# Editing a nanobody against a Pseudomonas DUF3077 protein

The site on this Pseudomonas DUF3077 domain-containing protein posed a problem of mixed chemistry. Along one helix, charged side chains and a histidine gave way to a nonpolar patch, with loops nearby. A binder had to cover the greasy surface while leaving the polar groups with partners or access to water.

Target sequence: MTDIAFLPEEAKQRWRDLTHAMAIMGLGHLARLYGQLEGYIMALLDFGRVTAPQGKQLLKAAADLFAQCRSEYLKHKQKPRRHIAGAVGERIEQSQRRSQRVC

Starting nanobody (VHH): QVQLVESGGGLVQPGGSLRLSCAASGFTISKHFMSWVRQAPGEGFEWVSSISSAGAKFDGDSAKGRFTTSRDDAKNTLYLQMSNLQPEDTGVYYCATLIISSIYSPQISWGQGTQVTVSS

Residues are numbered sequentially along each chain, not by an antibody convention. All structures and binding outcomes described here were computed, and none was measured.

In the starting model, the binder's CDR1 and CDR2 met the target helix around D17 and H20. Binder framework residues V37 and W47 covered target I24, while CDR3 reached toward both ends of the target chain. This design was the first running best.

## F33P

F33P, in CDR1, was predicted to be advantageous. The phenylalanine had rested against target D17, H20 and A21, with a backbone hydrogen bond to H20. Proline lost that bond and the A21 contact, and lay against R16, D17 and H20 as the binder repositioned. Its compact ring may have fitted the helix better or stiffened the loop. The variant became the running best.

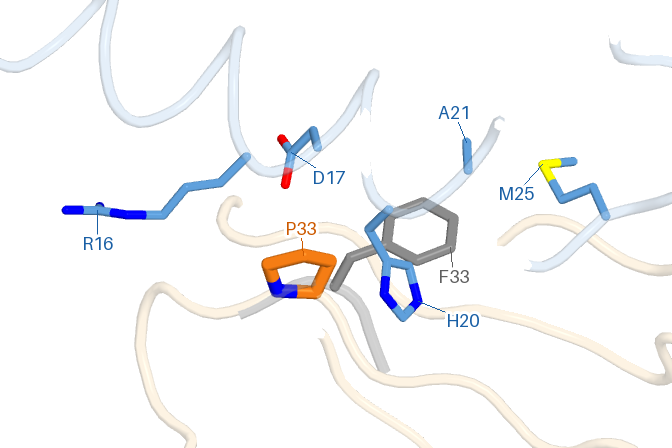
F33P near target R16, D17, H20 and A21, with the old side chain gray, the new one orange and target residues blue, as in all close-ups. The close-ups each come from a single predicted structure, whose polar contacts are dashed; the text counts only contacts that most of the models share.

## S35K and S101D

With S35K in CDR1 and S101D in CDR3, the variant scored far below the running best. Binder S35 had hydrogen-bonded to target H20 and touched I24, while binder S101 had only grazed target R16. The new complex could not be modelled reliably. A long, charged lysine might fit poorly beside I24, but the loss could not be assigned to either edit.

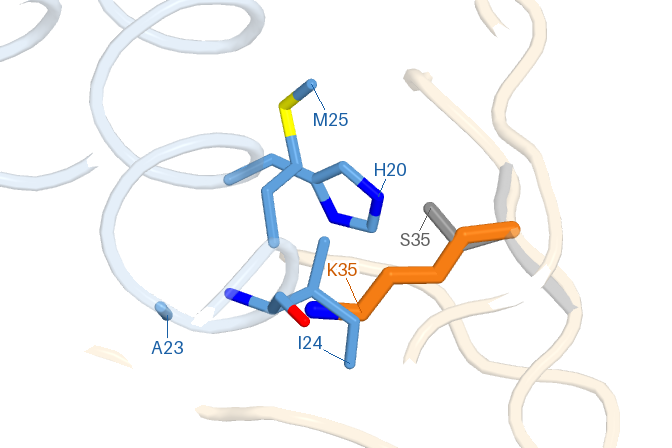
S35K near target H20, A23, I24 and M25, with the variant laid onto the earlier design's pose.

## S35H and F58Y

Combining S35H with F58Y, in CDR2, made predicted affinity fall sharply. Histidine put a ring where serine had bonded to target H20, and tyrosine added a hydroxyl to a side chain that had only brushed target M25. No dependable binding geometry emerged. Crowding at position 35 was plausible, though the tyrosine could also have contributed.

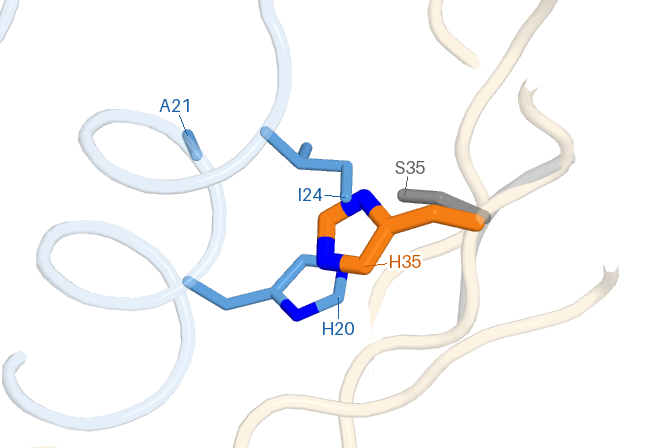
S35H near target H20, A21 and I24, with the variant laid onto the earlier design's pose.

## P33R and Y104R

P33R together with Y104R, in CDR3, was predicted to be severely damaging. The proline had lain against target R16, D17 and H20, and the tyrosine had hydrogen-bonded to target Q57. Both rings gave way to flexible, positive side chains, and the binder's placement became uncertain. Repulsion between binder R33 and target R16 was one possibility, but neither edit was tested alone.

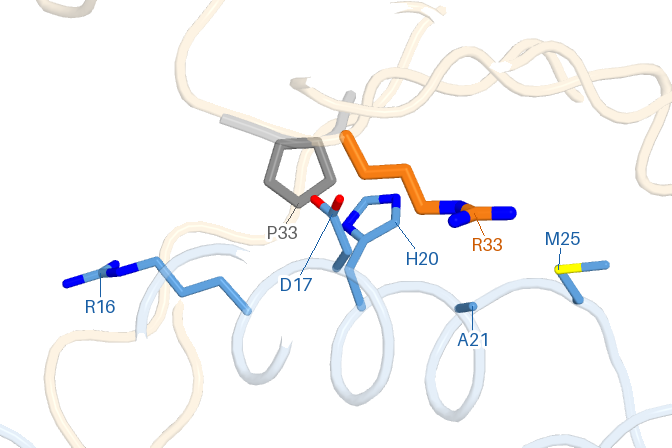
P33R near target R16, D17, H20, A21 and M25.

## S35M

S35M on its own greatly reduced predicted binding. Methionine could not replace the serine hydroxyl's hydrogen bond to target H20, and the prediction gave no trustworthy arrangement of the complex. A nonpolar side chain might have seemed suited to neighbouring target I24, so the result suggested a need for small size, polarity or both. It also showed that a change at position 35 was enough to cause a large predicted loss.

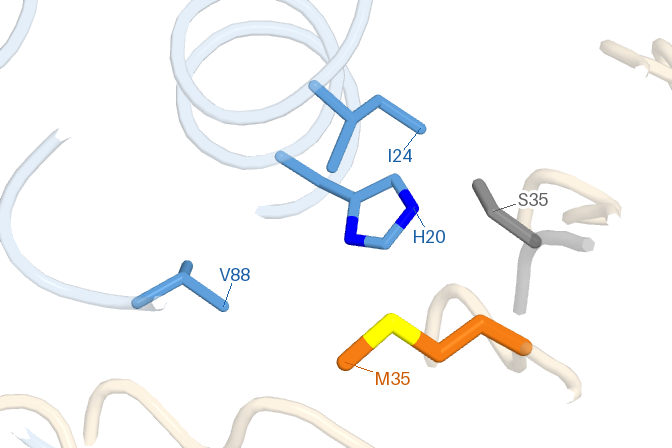
S35M near target H20, I24 and V88.

## K31W

The CDR1 variant K31W scored below the running best. Lysine had made only marginal contact with target R16. With tryptophan, the binder moved and a backbone hydrogen bond formed between this position and R16. The contacts did not explain the decline, although the large ring found no evident nonpolar partner.

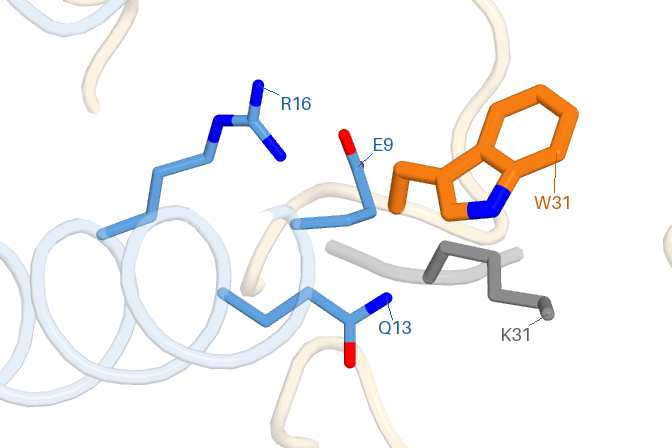
K31W near target E9, Q13 and R16.

## S53T and Q107R

S53T in CDR2 and Q107R in CDR3 left predicted binding essentially unchanged. Threonine retained a hydroxyl, kept serine's hydrogen bonding to target D17 and added contact with Q13. Arginine preserved glutamine's contact with target Q100 and bonded to the backbone of target S99. In the adjusted complex, binder K31 also gained a backbone hydrogen bond with target R16, and binder L98 reached target V102. These additions brought no net predicted benefit, and the pair was not kept.

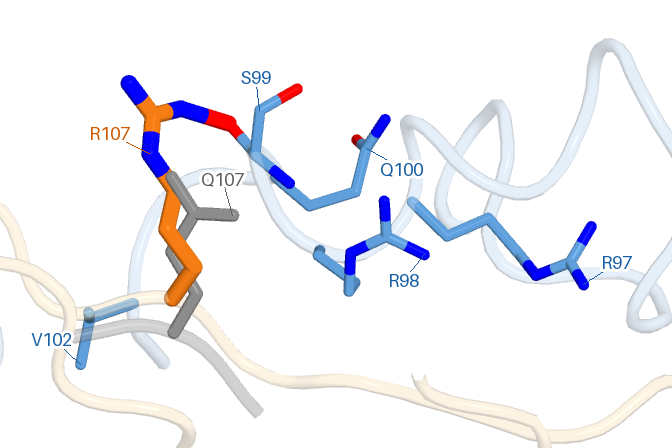
Q107R near target R97, R98, S99, Q100 and V102.

## S101A

S101A was predicted to be tolerated, scoring level with the running best. Serine had been at the fringe of target R16, and after the binder resettled, alanine was just as loosely placed near target M1 and T2. Binder L98 picked up contact with target V102. The hydroxyl appeared dispensable, but the running best retained serine.

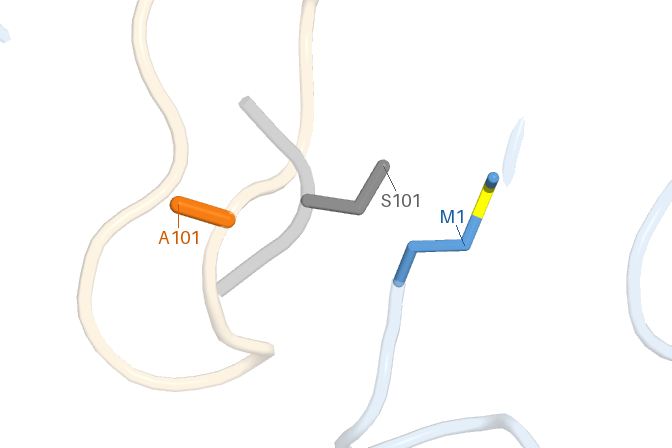
S101A near target M1, with the old binder laid onto the new pose.

## S35D

Predicted affinity fell with S35D. Aspartate still hydrogen-bonded to target H20 but no longer touched I24. As the binder moved, its P33 lost target D17, its V37 lost I24 and its W47 lost M25. New contacts from binder K31 and H32 to target R16, and from binder F45 to target A85, apparently did not compensate.

A bond to H20 was therefore not sufficient. Every replacement tried at position 35 was larger than serine, consistent with a tight pocket, and a carboxylate may also have been costly beside the nonpolar patch.

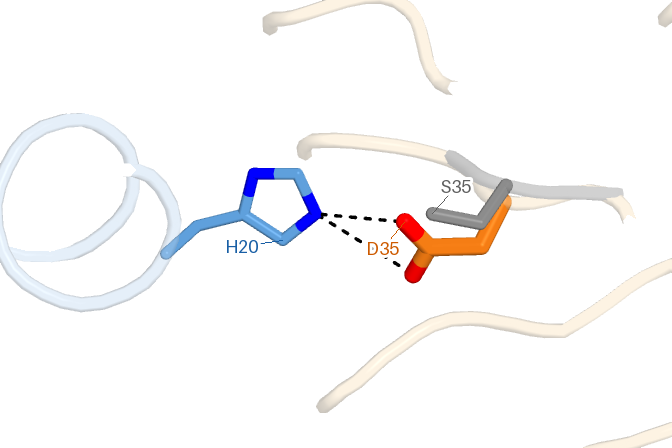
S35D near target H20, with the old binder laid onto the new pose.

## S52E

S52E, in CDR2, improved predicted binding. Serine had scarcely reached target D17. The longer glutamate formed a salt bridge with target R14 and lay against D17, with some movement of the binder. This placed two negative charges close together, but the attraction to R14 seemed to outweigh that cost. The edit joined F33P in the running best.

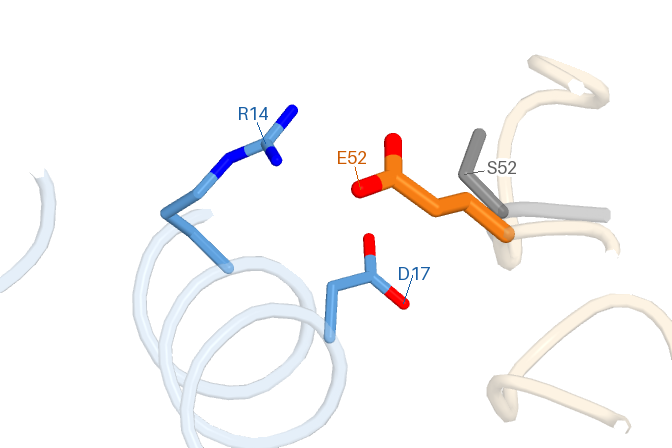
S52E near target R14 and D17.

## Y104I and I108G

The CDR3 pair Y104I and I108G was predicted to be damaging. In the running best, Y104 had rested on target A61, while I108 touched target A23 and paired backbone to backbone with Q100. Neither replacement held a persistent contact, and binder I103 lost target Q57 as the complex rearranged. Glycine removed nonpolar surface and may have loosened the loop, but the smaller side chain at 104 could equally have mattered.

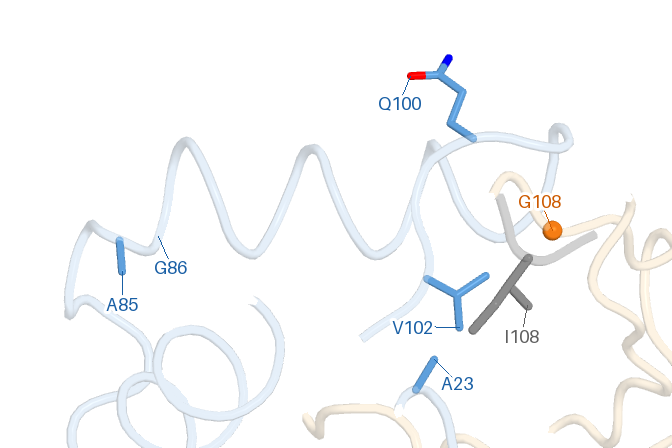
I108G near target A23, A85, G86, Q100 and V102.

## S50R

With S50R in CDR2, predicted affinity fell steeply. Serine had only skimmed target I24. Arginine extended onto target A21 and M25, nonpolar residues that offered its charge no partner. The binder was displaced, its I103 lost target D3, and its I108 lost the backbone bond to target Q100. Forcing a bulky cation onto this patch probably cost more than the extra contact returned.

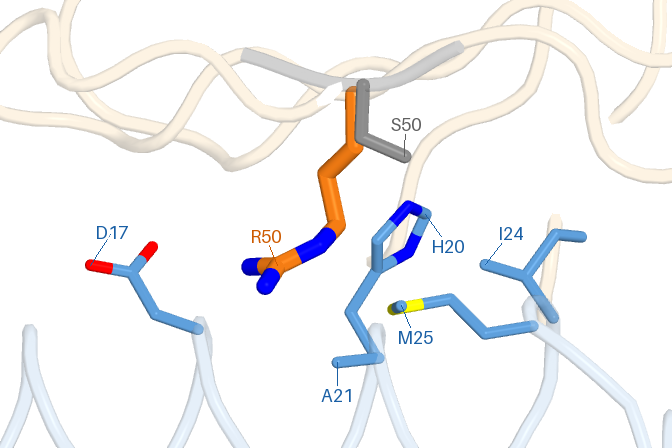
S50R near target D17, H20, A21, I24 and M25.

## S102Q and I108V

S102Q and I108V, both in CDR3, were together predicted to be tolerated, with no clear gain or loss. Glutamine gave up serine's hydrogen bond to target D3 and stayed only loosely near T2 and D3. Valine lost isoleucine's contact with target A23 and its backbone bond to Q100, merely brushing I24 and target residues 98 to 100. Binder I103 also left target W15. These particular contacts seemed expendable, though the pair was not carried forward.

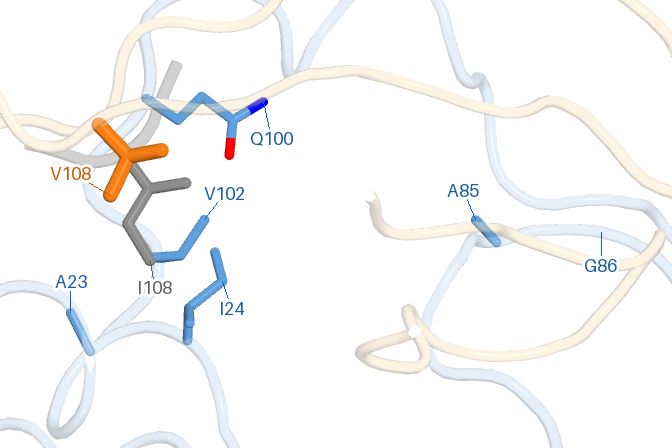
I108V near target A23, I24, A85, G86, Q100 and V102.

## Q107K

Q107K scored about level with the running best. Glutamine had lightly touched target S99, Q100 and R101. After some repositioning, lysine was similarly loose near target V88, S99, Q100 and V102. It formed no salt bridge, and the position probably remained exposed enough to accept a charge. Glutamine was retained.

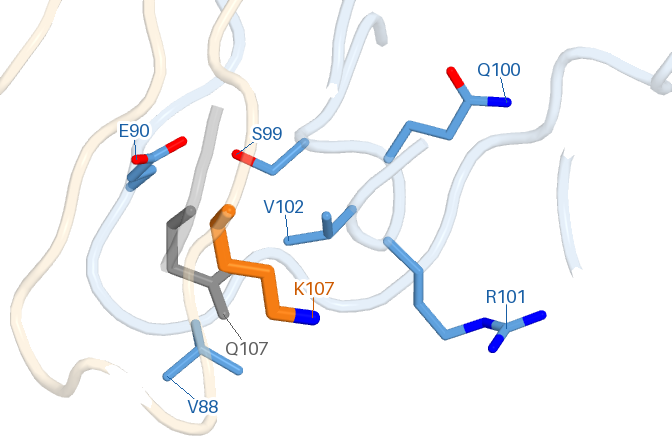
Q107K near target V88, E90, S99, Q100, R101 and V102.

## Y104F

Predicted binding was effectively unchanged by Y104F. Phenylalanine rested on target A61 as tyrosine had, despite a change in the binder's placement. The ring evidently sufficed for that contact, and the hydroxyl seemed to add little in this background. The running best kept tyrosine.

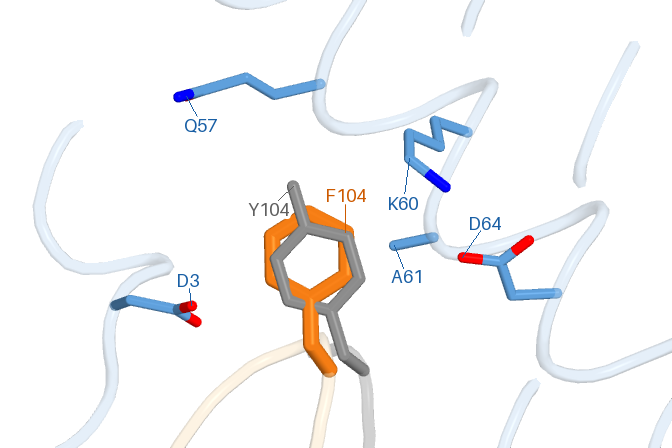
Y104F near target D3, Q57, K60, A61 and D64.

## L98R

L98R, in CDR3, left predicted affinity about where it was. Arginine maintained leucine's contacts with target T19 and H20 and added a hydrogen bond to T19. As the binder adjusted, its H32 bonded to target R16 and its S101 met target I4, while its I108 lost the backbone bond to target Q100. Gains and losses may have cancelled, and the edit was not kept.

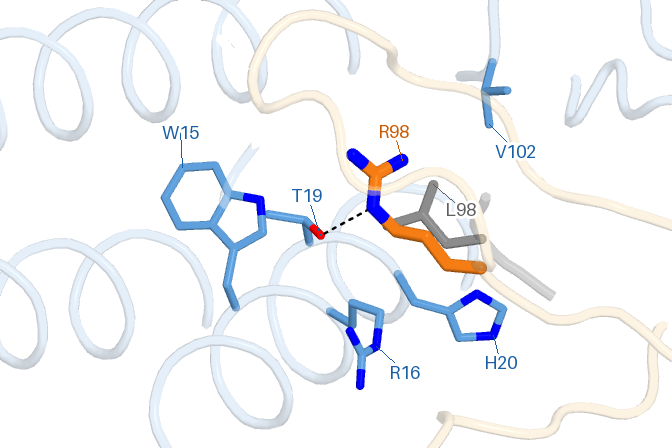
L98R near target W15, R16, T19, H20 and V102.

## S53T and L98P

When S53T was paired with L98P, predicted affinity rose. Threonine again preserved serine's hydrogen bonding to target D17. Proline lay against target R16 and H20, where leucine had met T19 and H20. In the new arrangement, binder I99 and S102 each made a backbone hydrogen bond with target R16, and binder W47 reached target H29. Binder I103 lost target I4, W15 and Q57.

Proline may have shaped CDR3 to receive R16. However, the earlier S53T variant had a different background and partner edit, so neither change could take sole credit. Both entered the running best.

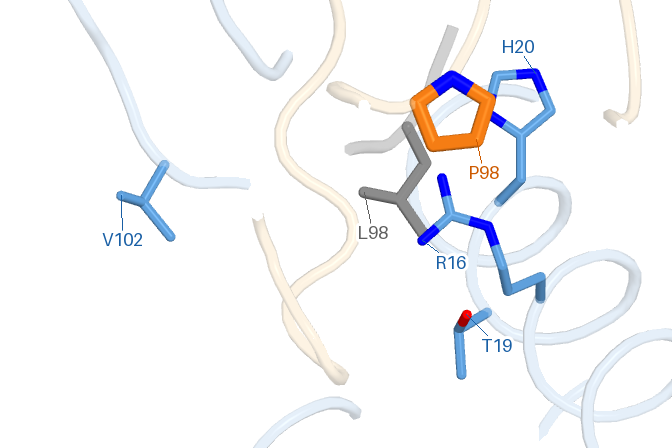
L98P near target R16, T19, H20 and V102.

## The resulting design

The best design overall carried F33P, S52E, S53T and L98P. It scored far above the starting nanobody, and its interface was predicted with confidence.

Final sequence: QVQLVESGGGLVQPGGSLRLSCAASGFTISKHPMSWVRQAPGEGFEWVSSIETAGAKFDGDSAKGRFTTSRDDAKNTLYLQMSNLQPEDTGVYYCATPIISSIYSPQISWGQGTQVTVSS

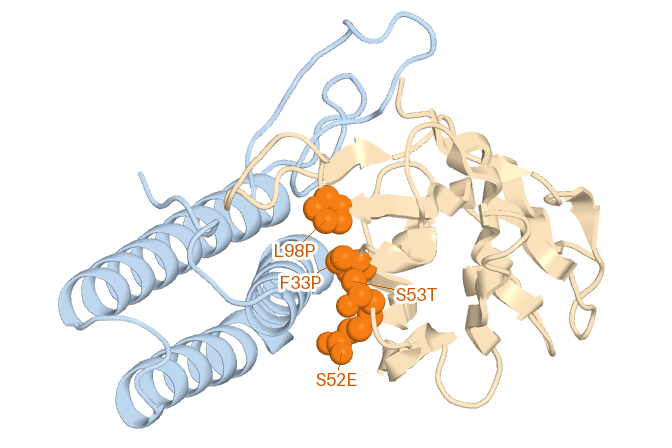
The whole final complex, with the target pale blue, the binder pale orange and the side chains that differ from the start as orange spheres.

## What this target wants from a binder

The predictions favored a close fit along the target helix from R14 to M25. Compact rings at binder positions 33 and 98 lay against target R16 and H20, although only the proline at 33 was tested alone. Glutamate at binder 52 paired with target R14, and serine or threonine at binder 53 bonded to target D17. Binder 35 was best left as serine, a small hydrogen-bonding partner for target H20.

Nonpolar binder residues V37, W47 and I108 covered the target patch formed by A23, I24 and M25. The predictions argued against enlarging binder position 35, placing arginine at 50 or tryptophan at 31, introducing arginines at both 33 and 104, or trimming 104 and 108 together to isoleucine and glycine. Binder positions 101 and 107 accepted modest changes, and 104 accepted phenylalanine. Added contacts alone were a poor guide, and the models favored side chains whose size and charge matched the local surface while leaving the nonpolar patch covered.